The target is an HTH cro/C1-type domain-containing protein from Bacillales.

Target sequence: MEKKMKIFKKEERDEVVLPLITNYLNQFEEGTGSFNYDEKKQTITMSGKQNGYFITLTAEKGIGETTTQTKYPIFSRKSDYKDEVLRLYNELNLTQREIAARLNISQSLVSKLIREV

Starting binder sequence: NEVELTLKQLKQLKDFLKNGNFDGSTDLKKYGLGDPQFIKEAIKALSIIIEALEKDEDPIKAVPKEVIEVLIDFVSKLSRFFMDKFGEVLKNQ

The two are predicted to dock like this:
Amino acid sequence: MEKKMKIFKKEERDEVVLPLITNYLNQFEEGTGSFNYDEKKQTITMSGKQNGYFITLTAEKGIGETTTQTKYPIFSRKSDYKDEVLRLYNELNLTQREIAARLNISQSLVSKLIREV
Amino acid sequence: NEVELTLKQLKQLKDFLKNGNFDGSTDLKKYGLGDPQFIKEAIKALSIIIEALEKDEDPIKAVPKEVIEVLIDFVSKLSRFFMDKFGEVLKNQ
Repeated sequence: MEKKMKIFKKEERDEVVLPLITNYLNQFEEGTGSFNYDEKKQTITMSGKQNGYFITLTAEKGIGETTTQTKYPIFSRKSDYKDEVLRLYNELNLTQREIAARLNISQSLVSKLIREV
Repeated sequence: NEVELTLKQLKQLKDFLKNGNFDGSTDLKKYGLGDPQFIKEAIKALSIIIEALEKDEDPIKAVPKEVIEVLIDFVSKLSRFFMDKFGEVLKNQ
């Protein structure tokens, strides 16, 4: 039986938004769900691990609206990320920080992979 | 007139706070989420409530009222932030 609690809502938006956030997070392995807000870009990124994959959802609202969902296998060897790091850097023109966030690897590793001959 | 939170959802909210970065943002401060002390209190409240549920206790009855109020305050602040910033975009997911 699923353990649960009830709280009285204080505002109507608690009924709408909380399920959206928590239903998305329910797919993730315990301990792996994360949130990042980039104030300069006005973006929210939610991320976590599921079944050997790292998943991100980034939502941006400005003049228009965009969402980007990525799903990447989690590789055991750092060198296995090289081809996708180069694709994201050269073809999609992502920053090294954005690449690191999508792949869940350090920015220093991204920089190293880009510099390798 | 009730919002229902499962044990899994409470654990996910705790992960959200523990792994997220809520410091340094003017927008997060505006919504009451940019205070590291409040985030710490919210994590502690979630931990206490989760522990009660794991023992098959009703948190409303078993946990101090102040702890429940921190959870409600956190949920309200988080909901306001997400709705104002991303409500329509997230509804389409």

All structures and changes in binding described here are computed, and none has been checked by experiment.

Problem: In the binder's strand, Glu2 makes a salt bridge with target Lys6, and Leu5 pairs its backbone with target Met5 while contacting Leu18. Binder Lys91 grazes target Val16 and Leu20. What does E2D+L5D+K91D do?

Solution: The variant is predicted to bind far worse and is dropped. Asp2 rests on target Lys4, Asp91 on Leu20, and Asp5 finds no stable partner. Neighboring backbone hydrogen bonds disappear, suggesting a disrupted strand pairing, though the substitutions are not separated here.

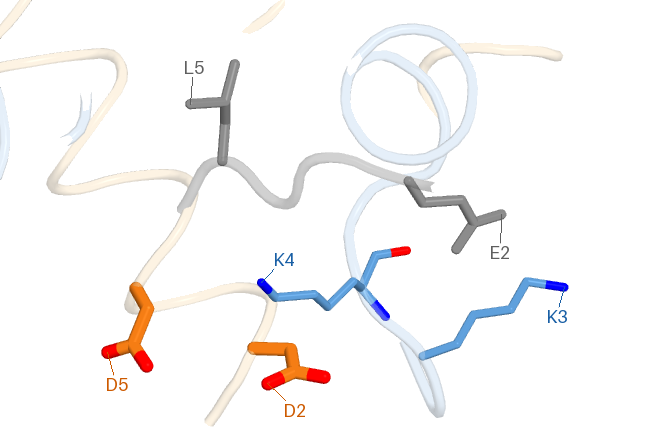
E2D and L5D near target Lys3 and Lys4, with the old binder overlaid on the new pose, old side chains gray, new ones orange and target residues blue. Here and below, any dashes link polar atoms that lie close in one sampled model; the discussion ignores those that don't recur across predictions.

Problem: Phe81, in the binder's fourth helix, lies against target Phe35, Tyr37 and Ile44. How does F81A fare?

Solution: Predicted affinity is lower, so Phe81 stays. Ala81 has no lasting contact with the target; a methyl group probably cannot fill this hydrophobic patch.

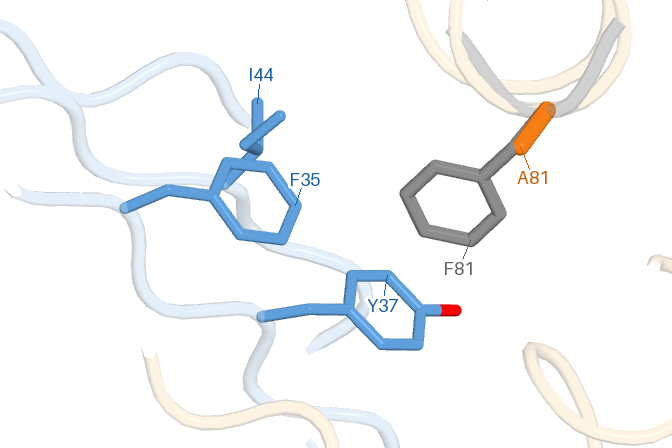
F81A beside target Phe35, Tyr37 and Ile44.

Problem: Gln12, in the binder's first helix, touches target Leu25 and hydrogen-bonds to the backbone of Leu25 and Phe28. What follows from Q12R?

Solution: The substitution is computed to be favorable, and this variant becomes the current lead. Arg12 keeps the Leu25 contact and the Phe28 bond and also reaches target Glu30, although binder Lys11 loses its salt bridge there. Arginine's long side chain and broad, positive tip may suit this acidic loop.

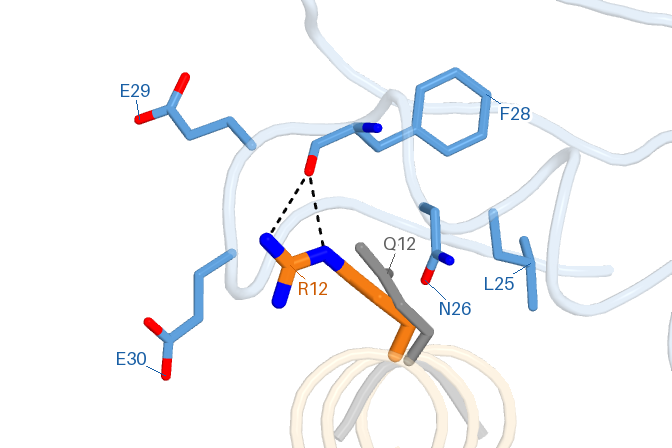
Q12R with target Leu25, Phe28 and Glu30.

Problem: Ile72, in the binder's fourth helix, contacts target Ile7 and Lys10. What is the effect of I72V?

Solution: Predicted binding is about the same, and the current lead is retained. Val72 still meets Ile7 but no longer Lys10, which suggests that the latter contact adds little.

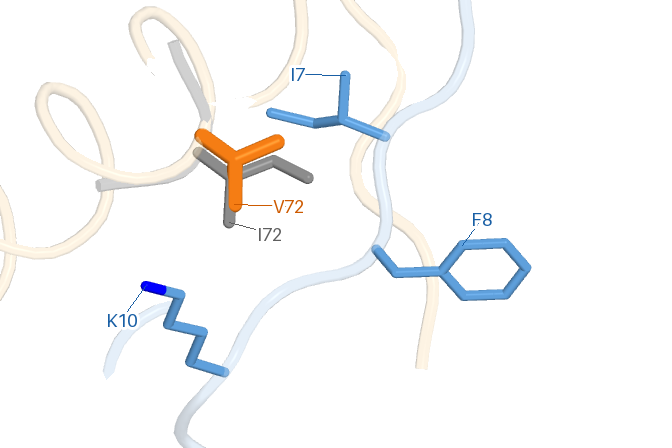
I72V near target Ile7 and Lys10.

Problem: Binder Lys8 hydrogen-bonds to the backbone of target Asn26. Binder Phe16 sits against target Leu25, Ser34, Phe35 and Met46, and binder Leu90 against Ile44. How does K8S+F16L+L90K compare?

Solution: The computed effect is roughly neutral, so nothing is adopted. Ser8 still bonds to Asn26, Leu16 keeps its partners except Met46, and Lys90 has no consistent contact. A restored salt bridge from binder Lys11 to target Glu30 may offset the losses.

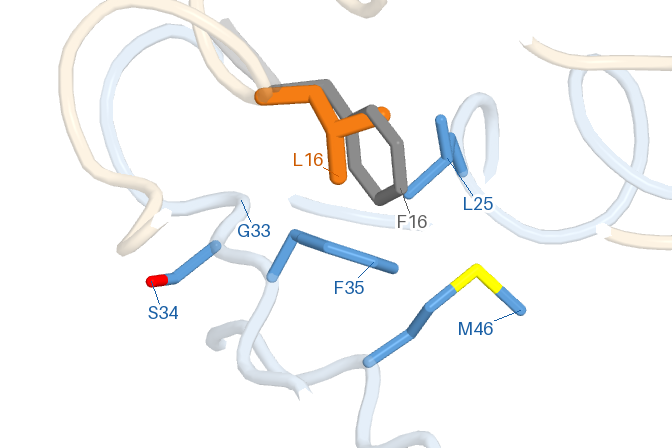
F16L among target Leu25, Ser34, Phe35 and Met46.

Problem: Ile60, in a binder loop, only brushes target Met5 and Lys6. Binder Ile72 contacts target Ile7 and Lys10, and binder Arg80 lies against the similarly charged target Arg13. What does I60Y+I72V+R80N do?

Solution: Predicted affinity is higher, and all three substitutions enter the current lead. Tyr60 lies on Met5 and Lys6 and hydrogen-bonds to the Lys6 backbone, Val72 touches Ile7, and Asn80 hydrogen-bonds to Arg13. Since I72V alone was neutral, the gain probably comes from fuller packing at position 60, relief of repulsion at position 80, or both.

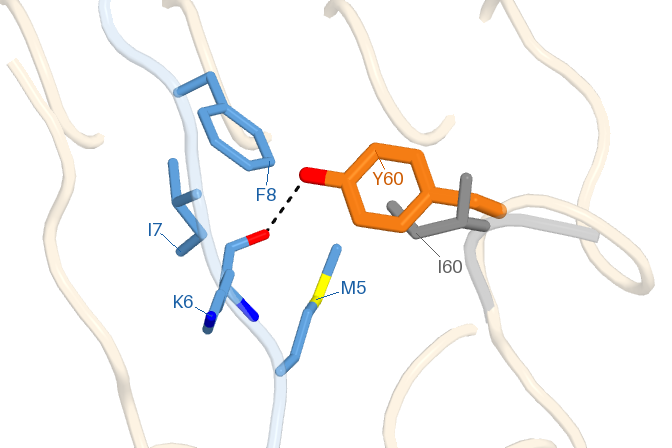
I60Y alongside target Met5, Lys6, Ile7 and Phe8.

Problem: Binder Asn1 bonds to the backbone of target Lys9, and binder Asp15 to that of Gly31. Binder Gln93 touches target Leu57 and hydrogen-bonds to Thr67. What comes of N1E+D15G+Q93N?

Solution: The combination is computed to be strongly unfavorable and is discarded. Glu1 keeps its backbone pairing but sits near the negative target Glu15, Gly15 hardly reaches the target, and Asn93 loses the Thr67 bond. Repulsion, missing hydrogen bonds and a helix loosened by glycine could each contribute.

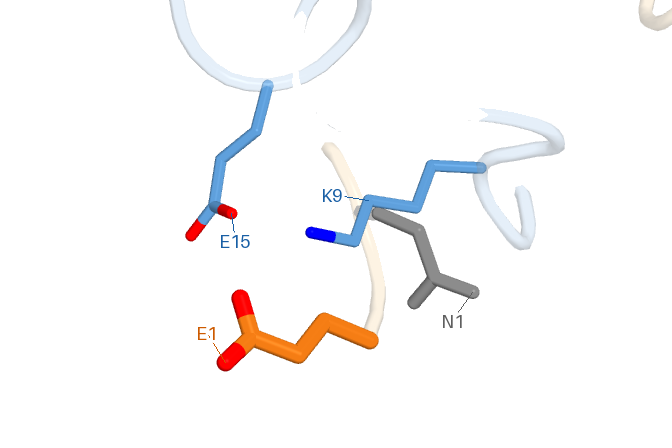
N1E near target Lys9 and Glu15, with the old binder overlaid on the new pose.

Problem: Gly87, in the binder's fourth helix, makes only glancing contact with target Val17. How does G87P fare?

Solution: Predicted affinity hardly moves, and the current lead stands. Pro87 just grazes target Lys61 and Glu65. Proline often distorts helices, but this late in the helix it appears to be tolerated.

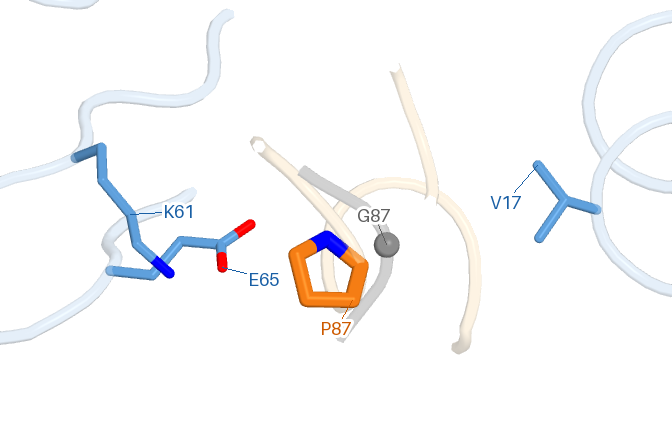
G87P with target Val17, Lys61 and Glu65.

Problem: Asp56, in a binder loop, forms a salt bridge with target Lys3. What happens with D56Y?

Solution: This variant is predicted to bind worse, so Asp56 remains. Tyr56 scarcely contacts Lys3, and the likely cost is the lost charge pair, which a neutral ring cannot supply.

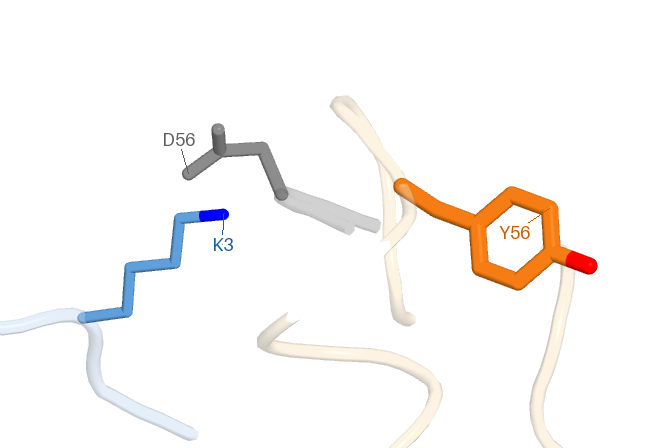
D56Y beside target Lys3.

Problem: Binder Gln9 touches target Thr22 and hydrogen-bonds to Asn23. Binder Met83 covers target Arg13, Asp14 and Val17, and binder Gly87 brushes Val17. What does Q9E+M83A+G87P change?

Solution: Binding is computed to be essentially unchanged, and the variant is not kept. Glu9 hydrogen-bonds to target Thr22 and Asn26, while Ala83 and Pro87 make only marginal contact. The new bonds may balance the lost packing, or neither may matter much.

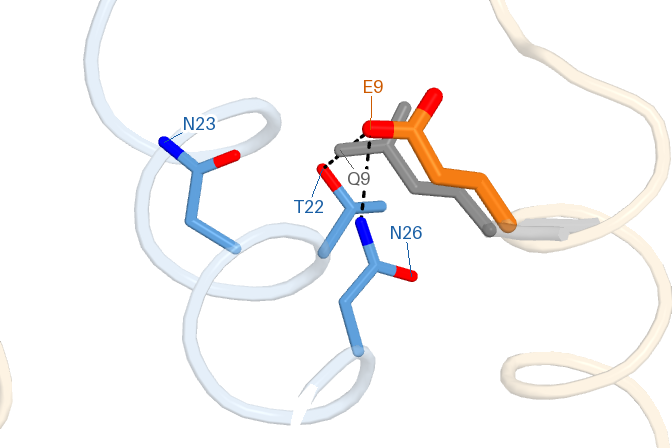
Q9E with target Thr22, Asn23 and Asn26.

Problem: In the current lead, Leu5 pairs its backbone with target Met5 and nestles against Ile7 and Thr22. What does L5D do alone?

Solution: Predicted affinity is far lower, and Leu5 is kept. The pose shifts, Asp5 holds no stable contact, and binder Asn1 and Val3 lose their backbone bonds to target Lys9 and Ile7. A charge in this largely nonpolar site probably unseats the strand, which could also account for the result of E2D+L5D+K91D.

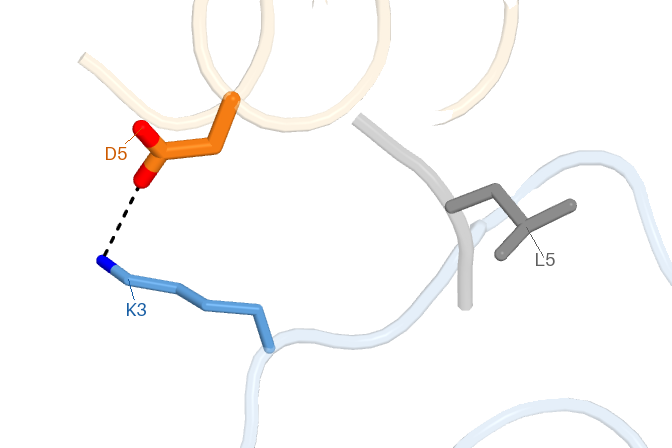
L5D near target Lys3, with the old binder overlaid on the new pose.

Problem: Binder Arg12 contacts target Leu25 and Glu30 and bonds to the Phe28 backbone. How does R12K compare?

Solution: The exchange is computed to be unfavorable and is rejected. Lys12 keeps those contacts and adds a bond to the target Asn26 backbone, so the contacts do not explain the decline. Arginine's flat guanidinium group may offer something beyond charge.

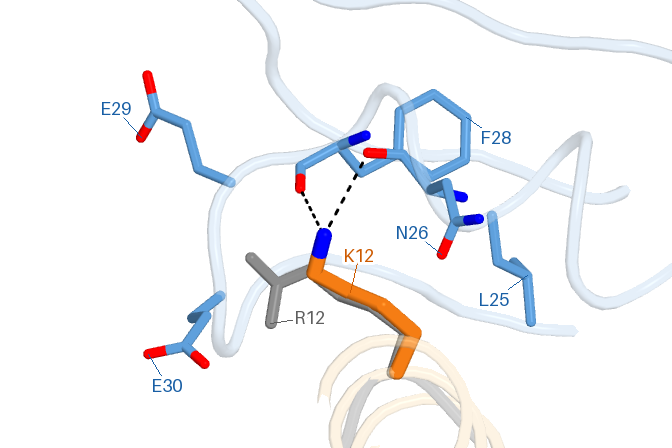
R12K with target Leu25, Asn26, Phe28 and Glu30.

Problem: Binder Val3 pairs with target Ile7 and touches Ile7, Leu18 and Pro19. Binder Asn21 pairs with the backbone of target Phe35, and binder Phe82 lies against Ile21, Phe35 and Ile44. What results from V3A+N21D+F82Q?

Solution: Predicted affinity falls, leaving the current lead in place. Both backbone pairings survive, but Ala3 packs only against Leu18. Gln82 leaves Phe35 and Ile44 and bonds to the backbone of target Leu20 and Ile21. Reduced hydrophobic packing is a plausible cause, though no single substitution can be blamed.

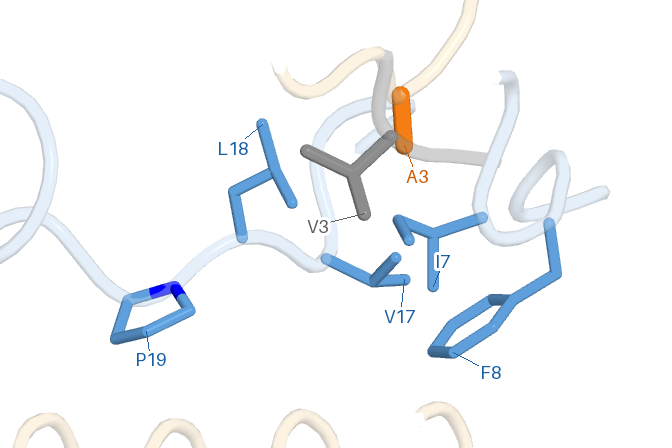
V3A near target Ile7, Leu18 and Pro19.

Problem: Binder Arg12 spans target Leu25, Phe28 and Glu30. What is the effect of R12W?

Solution: The variant is predicted to bind much worse and is set aside. Trp12 touches only Leu25, and binder Asp15 loses its packing against target Gly31. The bulky, uncharged ring seems poorly matched to this polar loop.

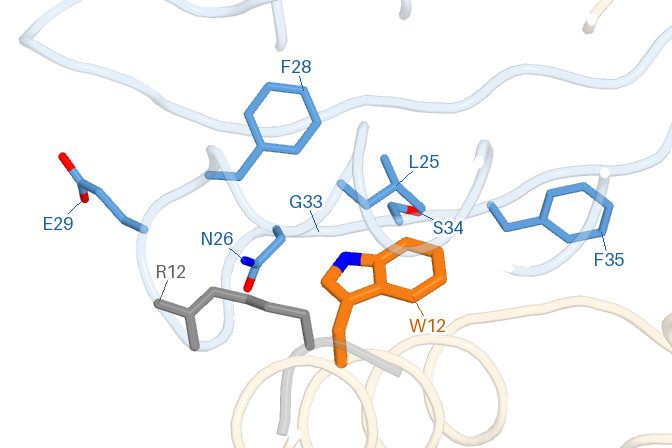
R12W among target Leu25, Asn26, Phe28 and Phe35.

Problem: Binder Glu4 contacts target Lys4 and Lys6, forming a salt bridge with Lys4. Binder Gly24 and Leu78 lightly touch target Glu39 and Leu18, respectively. How does E4V+G24L+L78Q fare?

Solution: These substitutions are computed to be highly unfavorable, and none is carried forward. The complex cannot be modelled reliably, so the new contacts are unknown. Removing the salt bridge, replacing a flexible loop glycine or making a nonpolar helix position polar might each be responsible.

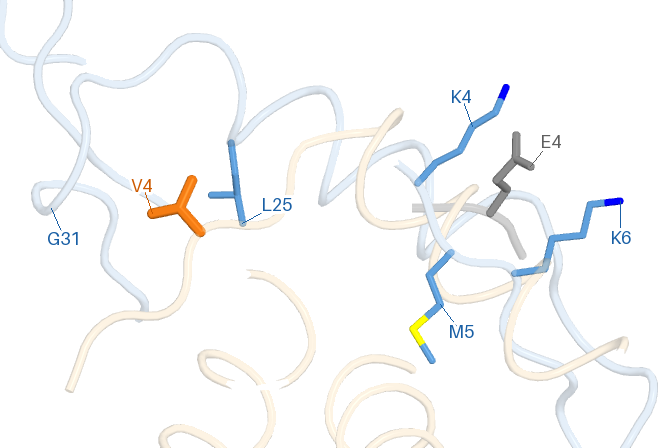
E4V near target Lys4, Met5 and Lys6, with the variant overlaid on the earlier design's pose.

Problem: Lys91, near the end of the binder's fourth helix, rests on target Val16. What does K91R do?

Solution: No clear change in affinity is predicted, so Lys91 stays. Arg91 also rests on Val16, and either long side chain probably serves.

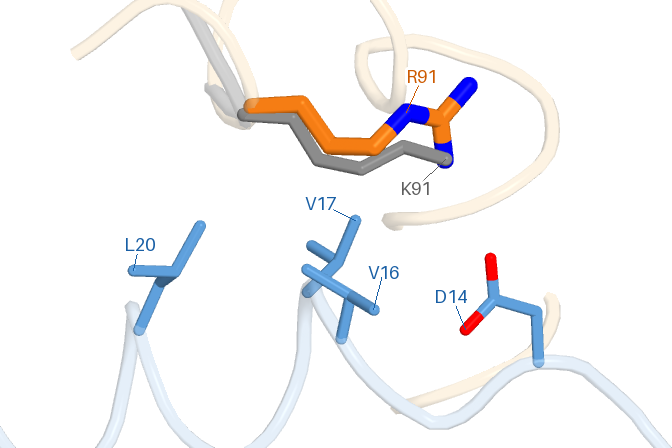
K91R beside target Val16, Val17 and Leu20.

Problem: Binder Asp27 hydrogen-bonds to target Tyr37, Gln42 and, through its backbone, Glu39, despite sharing that residue's charge. Binder Phe81 contacts target Tyr37 and Ile44, and binder Gln93 bonds to Thr67. What follows from D27S+F81Y+Q93I?

Solution: Predicted affinity drops sharply, and the current lead holds. Ser27 merely touches Tyr37, Tyr81 meets target Phe35 and Ile44, and Ile93 retains only contact with target Leu57. Binder Lys85 also loses its bond to Gln42. The missing hydrogen bonds may outweigh any relief of repulsion, but the individual effects are unresolved.

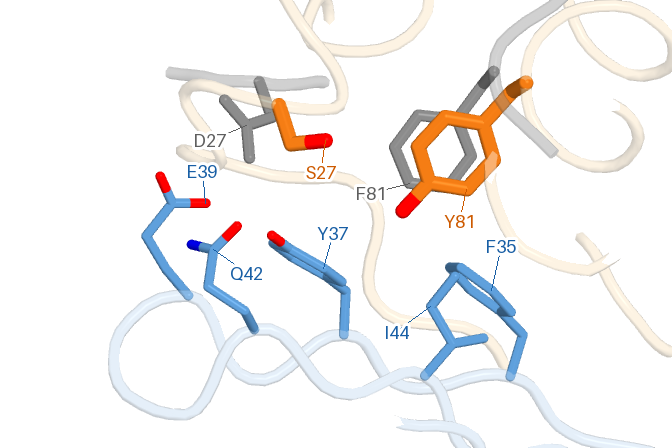
D27S and F81Y with target Phe35, Tyr37, Glu39, Gln42 and Ile44.

Problem: In the binder's fourth helix, Asp84 forms a salt bridge with target Arg13, while Leu78 and Glu88 skim target Leu18 and Glu65. How does L78I+D84E+E88A compare?

Solution: The variant is predicted to bind worse and is not adopted. Ile78 and Ala88 remain marginal, and Glu84 leaves Arg13 and only grazes target Lys61. The lost salt bridge is the most visible explanation, though changes within the helix could matter too.

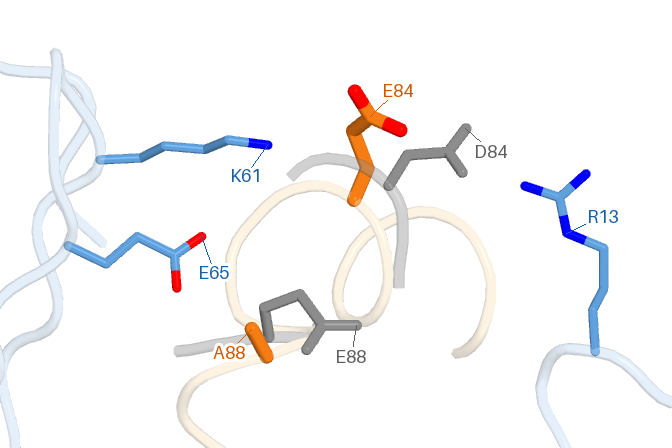
D84E and E88A near target Arg13, Lys61 and Glu65.

Problem: Binder Phe86 is surrounded by target Tyr37, Gln42, Thr43, Ile44, Ala59, Glu60 and Lys61. What happens with F86N?

Solution: Predicted affinity is lower, so Phe86 is retained. Asn86 reaches only Ala59; a small polar side chain probably leaves most of this surface uncovered.

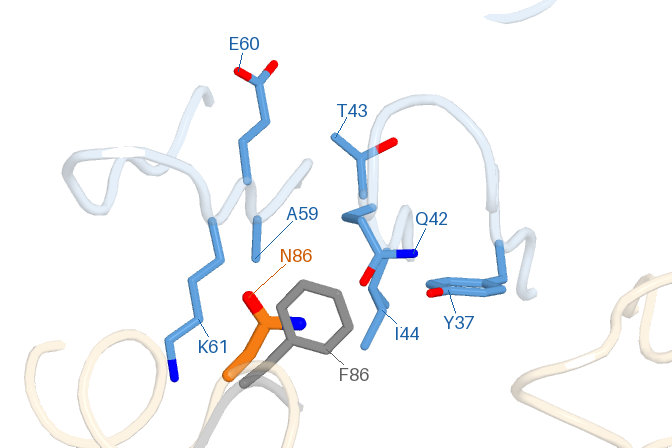
F86N among target Tyr37, Gln42, Ile44, Ala59 and Lys61.

The best design overall carries Q12R+I60Y+I72V+R80N. It is predicted to bind far better than the starting binder, with a confidently modelled interface.

Final binder sequence: NEVELTLKQLKRLKDFLKNGNFDGSTDLKKYGLGDPQFIKEAIKALSIIIEALEKDEDPYKAVPKEVIEVLVDFVSKLSNFFMDKFGEVLKNQ

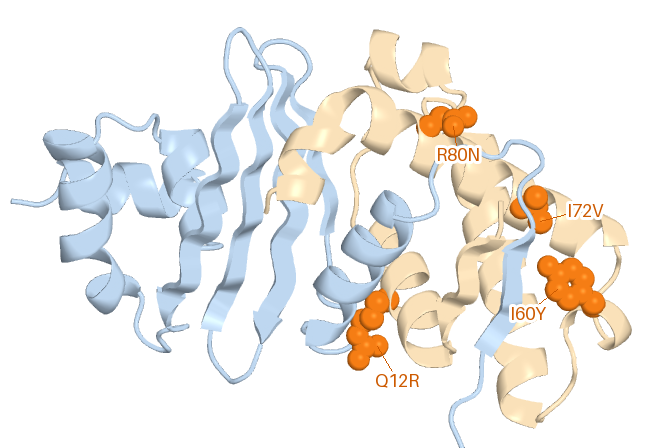
The final complex, with the target pale blue, the binder pale orange and side chains that differ from the start as orange spheres.

The predictions favor a binder whose first strand pairs with target Met5, Ile7 and Lys9, anchored by hydrophobic Leu5. They also favor large aromatic side chains at binder positions 81 and 86, against the surface around target Tyr37 and Ile44, with Phe82 probably helping. At binder position 12, beside target Leu25 and Glu30, arginine is preferred to glutamine, lysine or tryptophan, and position 56 favors an acid facing target Lys3.

Evidence from combined substitutions is less certain. It supports binder Tyr60 against target Met5 and Lys6, neutral Asn80 and acidic Asp84 near target Arg13, and keeping the hydrogen bonds of binder Asp15, Asp27 and Gln93. Binder positions 72, 87 and 91 tolerate the substitutions tried singly. The predictions argue against a negative charge at binder position 5, a bulky ring at 12, removing the charge at 56, and shrinking the aromatic side chains at 81 or 86.